A nanobody at the surface of a bacterial cupin

How do you grip a surface where aromatic rings sit among charged side chains? The rings favor a nonpolar cover, while any charge cut off from water needs a partner in return. That is the problem facing a nanobody at this site on a bacterial cupin type-2 domain-containing protein. All structures and binding changes here come from computation, not measurement.

Target sequence: MKQAINSTGTPMYLTNESEHDYRFGEYGPKYLTKGPRVHFGIVVITPGEAHPCHKHKTQEESFLVLEGECAVYVDGERVLIKQGDYLRCEPGESHLFRNESDKDFKSVFVKAPYSAEKDSVYIDWQPGQPFFKEE

Starting nanobody: QLQLVESGGGLVQAGGSLRLSCTASGSTVFMGWFRQGPGKEREFVAVIEVITGSTYYVDSVKGRFTISRDNAKNTLYLQMNSLKSEDTAVYYCAAIPYDSDMDDFYWGKGTRVTVSS

Computed backbone of the complex, before any changes:
Amino acid sequence: MKQAINSTGTPMYLTNESEHDYRFGEYGPKYLTKGPRVHFGIVVITPGEAHPCHKHKTQEESFLVLEGECAVYVDGERVLIKQGDYLRCEPGESHLFRNESDKDFKSVFVKAPYSAEKDSVYIDWQPGQPFFKEE
Amino acid sequence: QLQLVESGGGLVQAGGSLRLSCTASGSTVFMGWFRQGPGKEREFVAVIEVITGSTYYVDSVKGRFTISRDNAKNTLYLQMNSLKSEDTAVYYCAAIPYDSDMDDFYWGKGTRVTVSS
Repeated sequence: MKQAINSTGTPMYLTNESEHDYRFGEYGPKYLTKGPRVHFGIVVITPGEAHPCHKHKTQEESFLVLEGECAVYVDGERVLIKQGDYLRCEPGESHLFRNESDKDFKSVFVKAPYSAEKDSVYIDWQPGQPFFKEE
Repeated sequence: QLQLVESGGGLVQAGGSLRLSCTASGSTVFMGWFRQGPGKEREFVAVIEVITGSTYYVDSVKGRFTISRDNAKNTLYLQMNSLKSEDTAVYYCAAIPYDSDMDDFYWGKGTRVTVSS
């Protein structure tokens, strides 16, 4: 199959996930690309670890689970996601990931549209606390 | 803008201990340590999630290094025990500010640790 050549000067981009380091060595996010139109990465959360509750002001954030399972608290509501599941969080929907299993959780994540400026807002919330959505 | 000021680096013999400190000028979500050895890329050492106190370490330092934080002083510590020559590096305090994007660490200037045999 022939692949179109980009005539605008934006070259095709090929990379392998193994060429990119996780934020915290063996866990956390790593980006395969930031832009031009999306942030695209891989996240790993090890057993018993969590990613803090946050929301995006303008970006949706979506996930395709590659390995394992994870509890996700979307606006405080617990959802279990597992290998093959797709989850999309809309702008303004807070999410906290907590790996309550005994195996690594690994997922693609995509934030769209691309934002060069701060878009995430940390939420001081933990499972077991009442959740109140701010207006 | 978040400022991070490290201290505590120095020369120490193998098997010895050092304690690094890092004071942050503002609120953070994550604080941690990275290091850059001679001729090497900067590498992750340890991180603490400020709200929960959860910690994570690179395998090569587990059991020897302890990351901790004094909430009242907004100060991060790295207690380094059983030091080895391969621990020789410039150690950088790193943090993700509460009011920034999760994608970007802010960095201190670094403090040098030299482990002699």

Numbering runs sequentially along each chain rather than by an antibody scheme. Each mutant is compared with its parent, the best design so far.

1. With p.Tyr56Asp and p.Asp104Lys, predicted binding is much weaker. In the parent, binder Tyr56 lies against target Phe24, Glu26 and Tyr27 and hydrogen-bonds to Glu26, while binder Asp104 forms a salt bridge with target Lys34. The mutant has no reliable modelled placement. Each mutation could bring like charges together, but their effects cannot be separated.

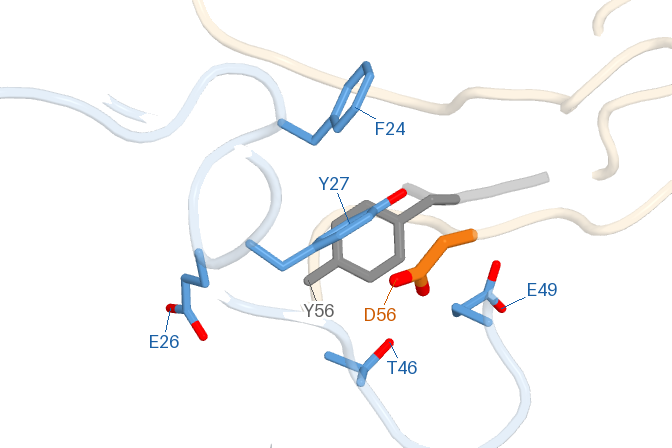
The p.Tyr56Asp site, with the old side chain gray, the new one orange, and target residues including Phe24, Glu26 and Tyr27 blue. Here and below, any dashes link polar atoms that lie close in one sampled model; the text follows the consensus of the predictions, so the two can differ.

2. Combining p.Asp99Arg and p.Met102Pro weakens predicted binding. Binder Asp99 only grazes target Lys118, whereas Met102 nestles against target His51, His54 and Tyr122 and hydrogen-bonds through its backbone to Arg23 and Ser120. The mutant's position is uncertain. Arginine near a lysine may be unfavorable, and proline may reshape the loop, but neither is tested alone.

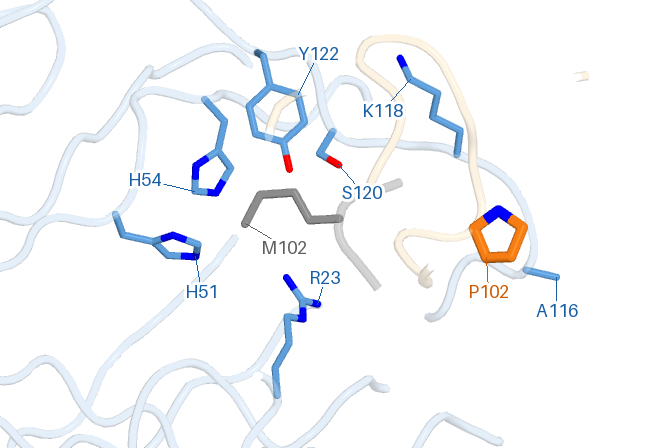
The p.Met102Pro mutation laid onto the parent's pose, with target Arg23, His51, His54 and Tyr122.

3. On its own, p.Asp103Leu makes predicted binding much weaker. Binder Asp103 forms salt bridges with target Arg23 and Lys111 and a hydrogen bond with Tyr31. Leucine branches similarly but can make none of these bonds, which may be why no convincing complex emerges.

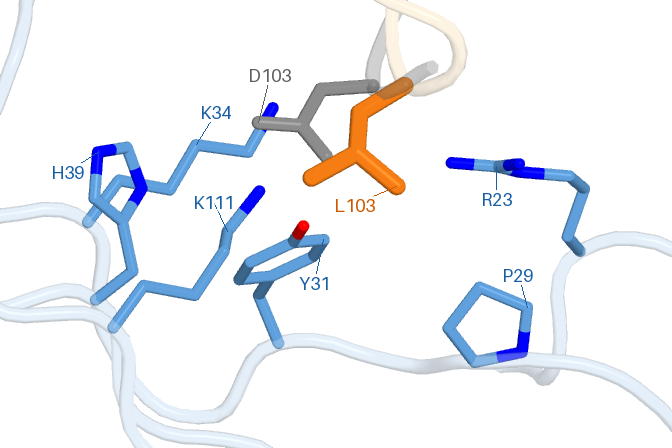
The p.Asp103Leu mutation laid onto the parent's pose, among target Arg23, Tyr31, Lys34 and Lys111.

4. The mutation p.Tyr98Phe gives stronger predicted binding. Either ring rests on target Tyr122, and elsewhere binder Ile51 gains contact with target Asp124. Removing the hydroxyl preserves aromatic packing and may let the binder settle differently, though the local contacts offer no clear explanation. This mutant becomes the parent.

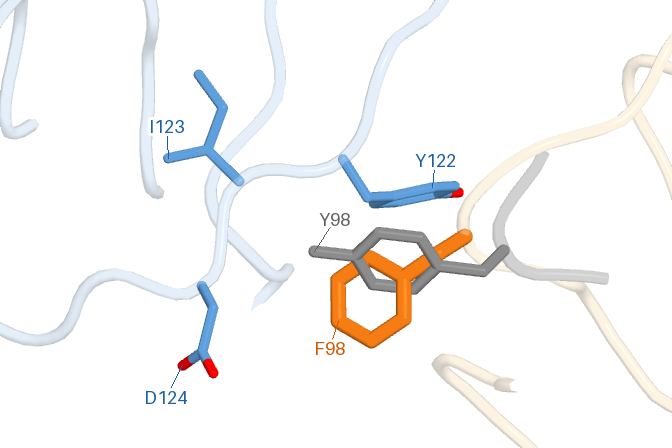
The p.Tyr98Phe site beside target Tyr122, Ile123 and Asp124.

5. Together, p.Met102Trp and p.Asp103Pro leave predicted binding far weaker. In the new parent, binder Met102 merely brushes target Lys118, while Asp103 still bonds to target Tyr31 and Lys111. The mutant cannot be placed reliably. Proline removes the carboxylate and constrains the backbone, and tryptophan adds bulk, so either could contribute.

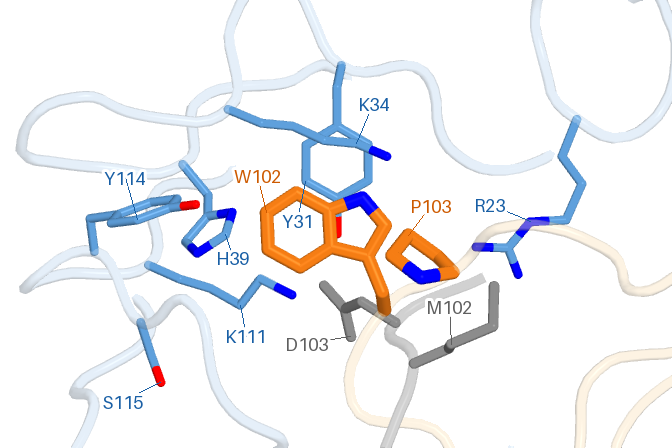
The p.Met102Trp and p.Asp103Pro sites with target Arg23, Tyr31, Lys34 and Lys111.

6. For p.Phe98Glu with p.Asp103Ser, predicted binding is much weaker. The binder gives up both the ring against target Tyr122 and the charge paired with target Lys111. Both losses plausibly matter, but there is no dependable complex to inspect.

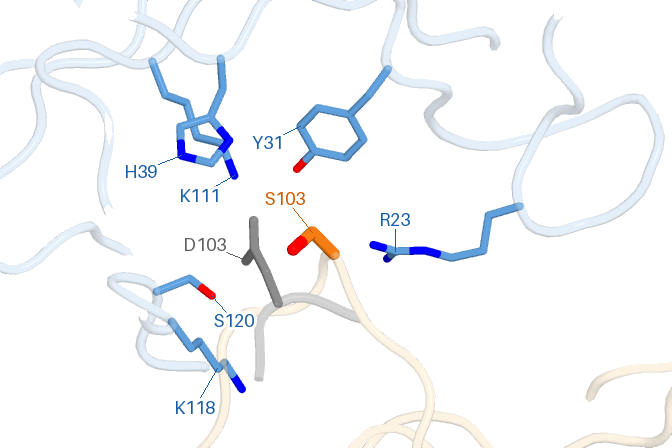
The p.Asp103Ser mutation overlaid on the parent's pose, near target Arg23, Tyr31 and Lys111.

7. The single mutation p.Asp104Gln greatly weakens predicted binding. Binder Asp104 makes only marginal contact with target Lys34 in this parent, and the mutant's placement is unresolved, so contacts do not explain so large an effect. Attraction between opposite charges can act without close contact, and neutral glutamine would forfeit it.

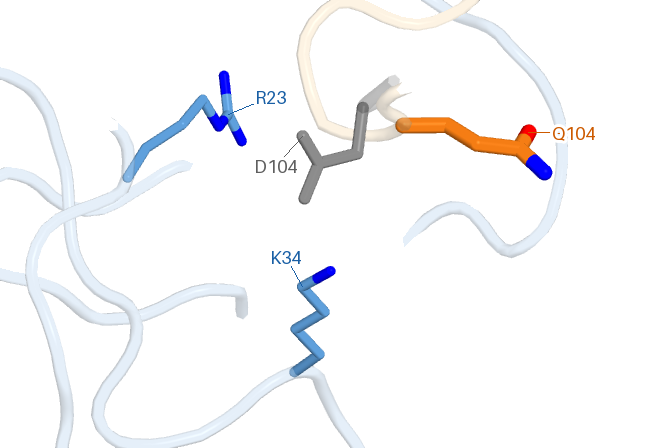
The p.Asp104Gln site with target Arg23 and Lys34.

8. Pairing p.Tyr56Ser with p.Phe98Gly yields much weaker predicted binding. The parent's Tyr56 covers target Phe24 and Tyr27, and its Phe98 meets target Tyr122. No trustworthy arrangement appears for the mutant. Serine and glycine are probably too small to replace that packing, and glycine may also loosen the loop.

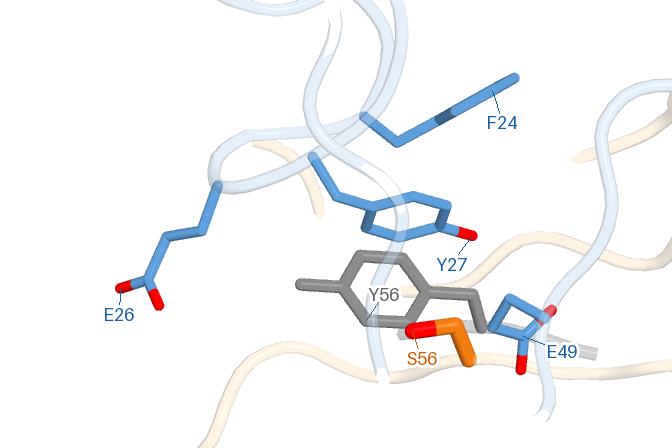
The p.Tyr56Ser site with target Phe24, Glu26, Tyr27 and Glu49.

9. With p.Asp103Ser alone, predicted binding is far weaker. This mutation is therefore damaging even without its partner from mutant 6, and again no clear binding mode emerges. Serine can hydrogen-bond, but it is short and cannot form aspartate's salt bridge to target Lys111. Polarity alone seems insufficient here.

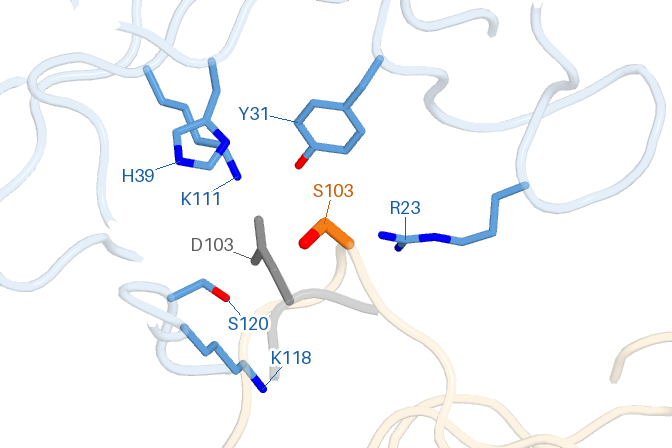
The p.Asp103Ser mutation superimposed on the parent's pose, with target Tyr31, His39 and Lys111.

10. Introducing p.Ser100Asn makes predicted binding weaker. Binder Ser100 skims target Lys118, whereas the larger asparagine presses against Lys118 and Ser120. Meanwhile, binder Tyr56 loses contact with target Phe24, suggesting that extra bulk in one place can disturb the fit in another.

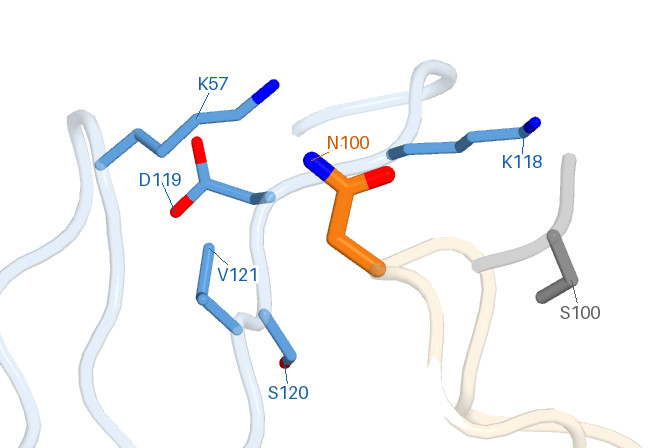
The p.Ser100Asn site with target Lys118, Asp119 and Ser120, the parent laid onto the mutant's pose.

11. The p.Val47Thr mutant has much weaker predicted binding. Binder Val47 sits against target Phe24. Threonine is nearly the same shape but swaps a methyl for a hydroxyl, which is probably costly to bury against a nonpolar ring. The mutant has no reliable pose in which to check this.

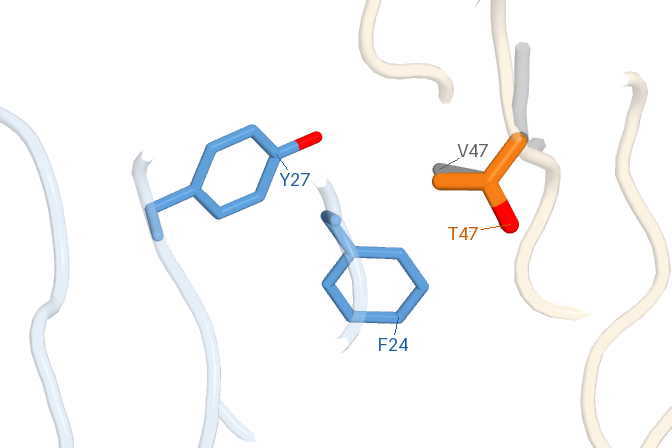
The p.Val47Thr site beside target Phe24 and Tyr27.

12. With p.Tyr56Ile and p.Asp101Glu, predicted binding is essentially unchanged. Binder Ile56 keeps the contact with target Tyr27 and trades Phe24 for target Glu49. Either acid at binder position 101 hardly reaches target Glu117 and Lys118, and binder Ile51 loses touch with target Asp124. A sizeable nonpolar side chain seems serviceable at 56, at least in this pairing. The parent is kept.

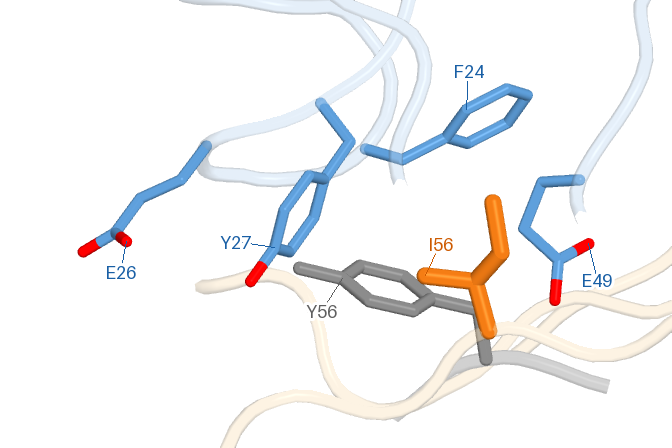
The p.Tyr56Ile site with target Phe24, Glu26, Tyr27 and Glu49.

13. Combining p.Glu49Gln and p.Met102Pro strengthens predicted binding. Where binder Glu49 leans on target Pro52, Gln49 hydrogen-bonds to the backbone of target Ala50; an amide can donate a hydrogen bond as a carboxylate cannot. Binder Pro102 replaces methionine's faint contact with target Lys118 by fitting against Ser120 and Tyr122, with a backbone hydrogen bond to Arg23. Proline also appears in the weaker mutant 2, so its partner mutation or background evidently matters. Neither mutation earns sole credit, and both carry forward.

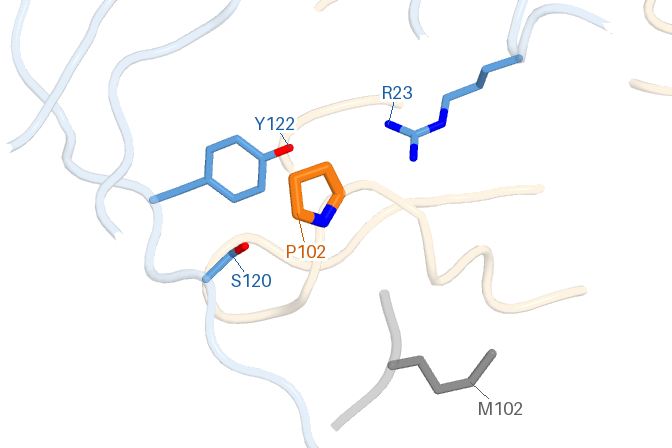
The p.Met102Pro site with target Arg23, Ser120 and Tyr122, the parent laid onto the mutant's pose.

14. After p.Val47Asp, predicted binding is much weaker. A charge replaces the hydrocarbon facing target Phe24, and no credible complex results. Together with the threonine mutant, this suggests that binder position 47 needs to stay nonpolar.

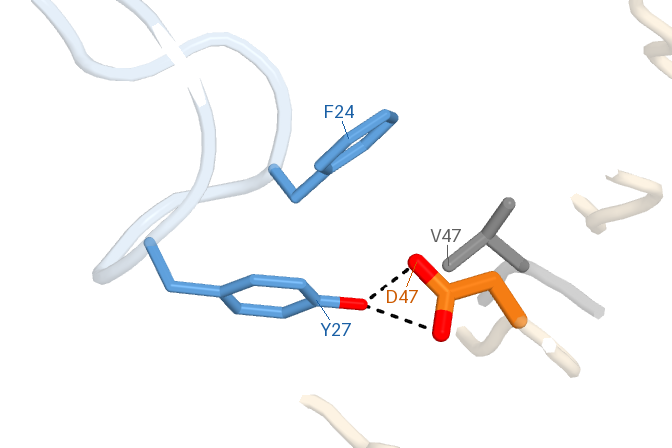
The p.Val47Asp site beside target Phe24 and Tyr27.

15. Together, p.Phe98Tyr and p.Asp101Gly give stronger predicted binding. The parent's Phe98 lies along target Tyr122, Ile123 and Asp124. Tyr98 stays against Tyr122 and Asp124, adding a hydrogen bond to Asp124 and a backbone-to-backbone bond with Tyr122. Glycine surrenders the salt bridge that this parent's Asp101 makes to target Lys111 and scarcely meets Lys118, while binder Pro102 loses its earlier contacts. In exchange, binder Asp99 pairs with target Lys57 and rests on Lys118, and binder Ser100 bonds backbone to backbone with target Asp119. Glycine's flexibility may let the loop resettle, which could explain why tyrosine suits this background when phenylalanine does better in mutant 4. Both mutations are kept.

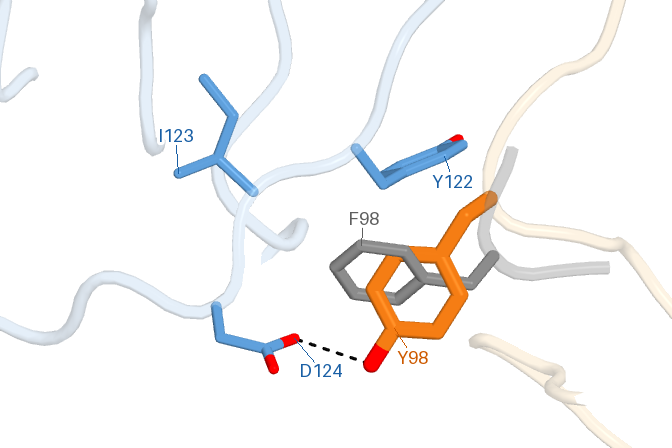
The p.Phe98Tyr site beside target Tyr122, Ile123 and Asp124.

16. With p.Ser54Val and p.Asp99Leu, predicted binding is weaker. Binder Val54 loses serine's hydrogen bond to target Glu49 and finds no steady partner. Binder Leu99 drops the salt bridge to target Lys57 and only grazes Lys118. Elsewhere, the binder's Tyr98 loses its hydrogen bonds and its Val29 leaves target Pro52. New bonds from binder Pro97, Asp103 and Asp104 to target Lys118, Arg23 and Lys34, respectively, apparently fail to compensate.

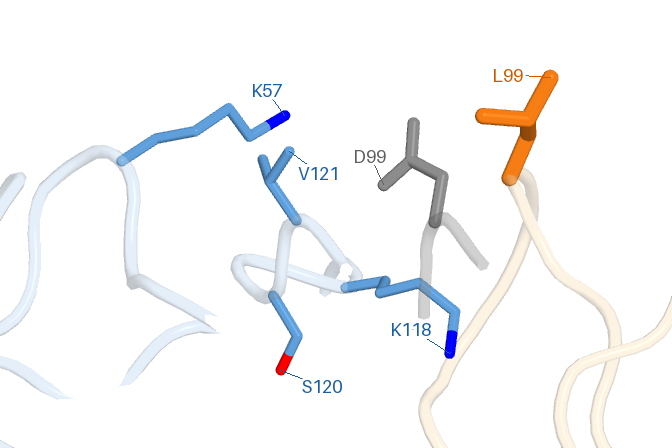
The p.Asp99Leu site with target Lys57, Lys118, Ser120 and Val121.

The best design overall is mutant 15, with much stronger predicted binding than the start and a confidently modelled interface. It carries p.Glu49Gln, p.Asp101Gly and p.Met102Pro, with position 98 back to tyrosine.

Final nanobody: QLQLVESGGGLVQAGGSLRLSCTASGSTVFMGWFRQGPGKEREFVAVIQVITGSTYYVDSVKGRFTISRDNAKNTLYLQMNSLKSEDTAVYYCAAIPYDSGPDDFYWGKGTRVTVSS

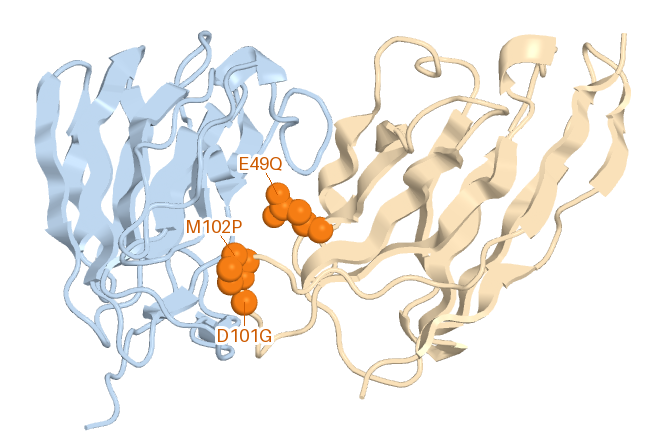
The whole final complex, with the target pale blue, the binder pale orange and side chains that differ from the start as orange spheres.

The predictions favor a binder that covers this target's rings with nonpolar surface. Binder Phe30, Phe44, Val47 and Phe105 surround target Phe24, a sizeable side chain at 56 meets target Tyr27, and an aromatic residue at 98 lies on target Tyr122.

Around that packing, they favor acids at binder positions 103 and 104, and probably 99, which finish against target Lys34, Lys118 and Lys57, respectively. A small Ser100 suits backbone pairing with target Asp119 and Ser120. Binder Gln49, Gly101 and Pro102 are favored too, though only as tested in combinations. The clearest things to avoid are polarity at 47, losing the aspartate at 103 or 104, and stripping the rings from 56 and 98 together.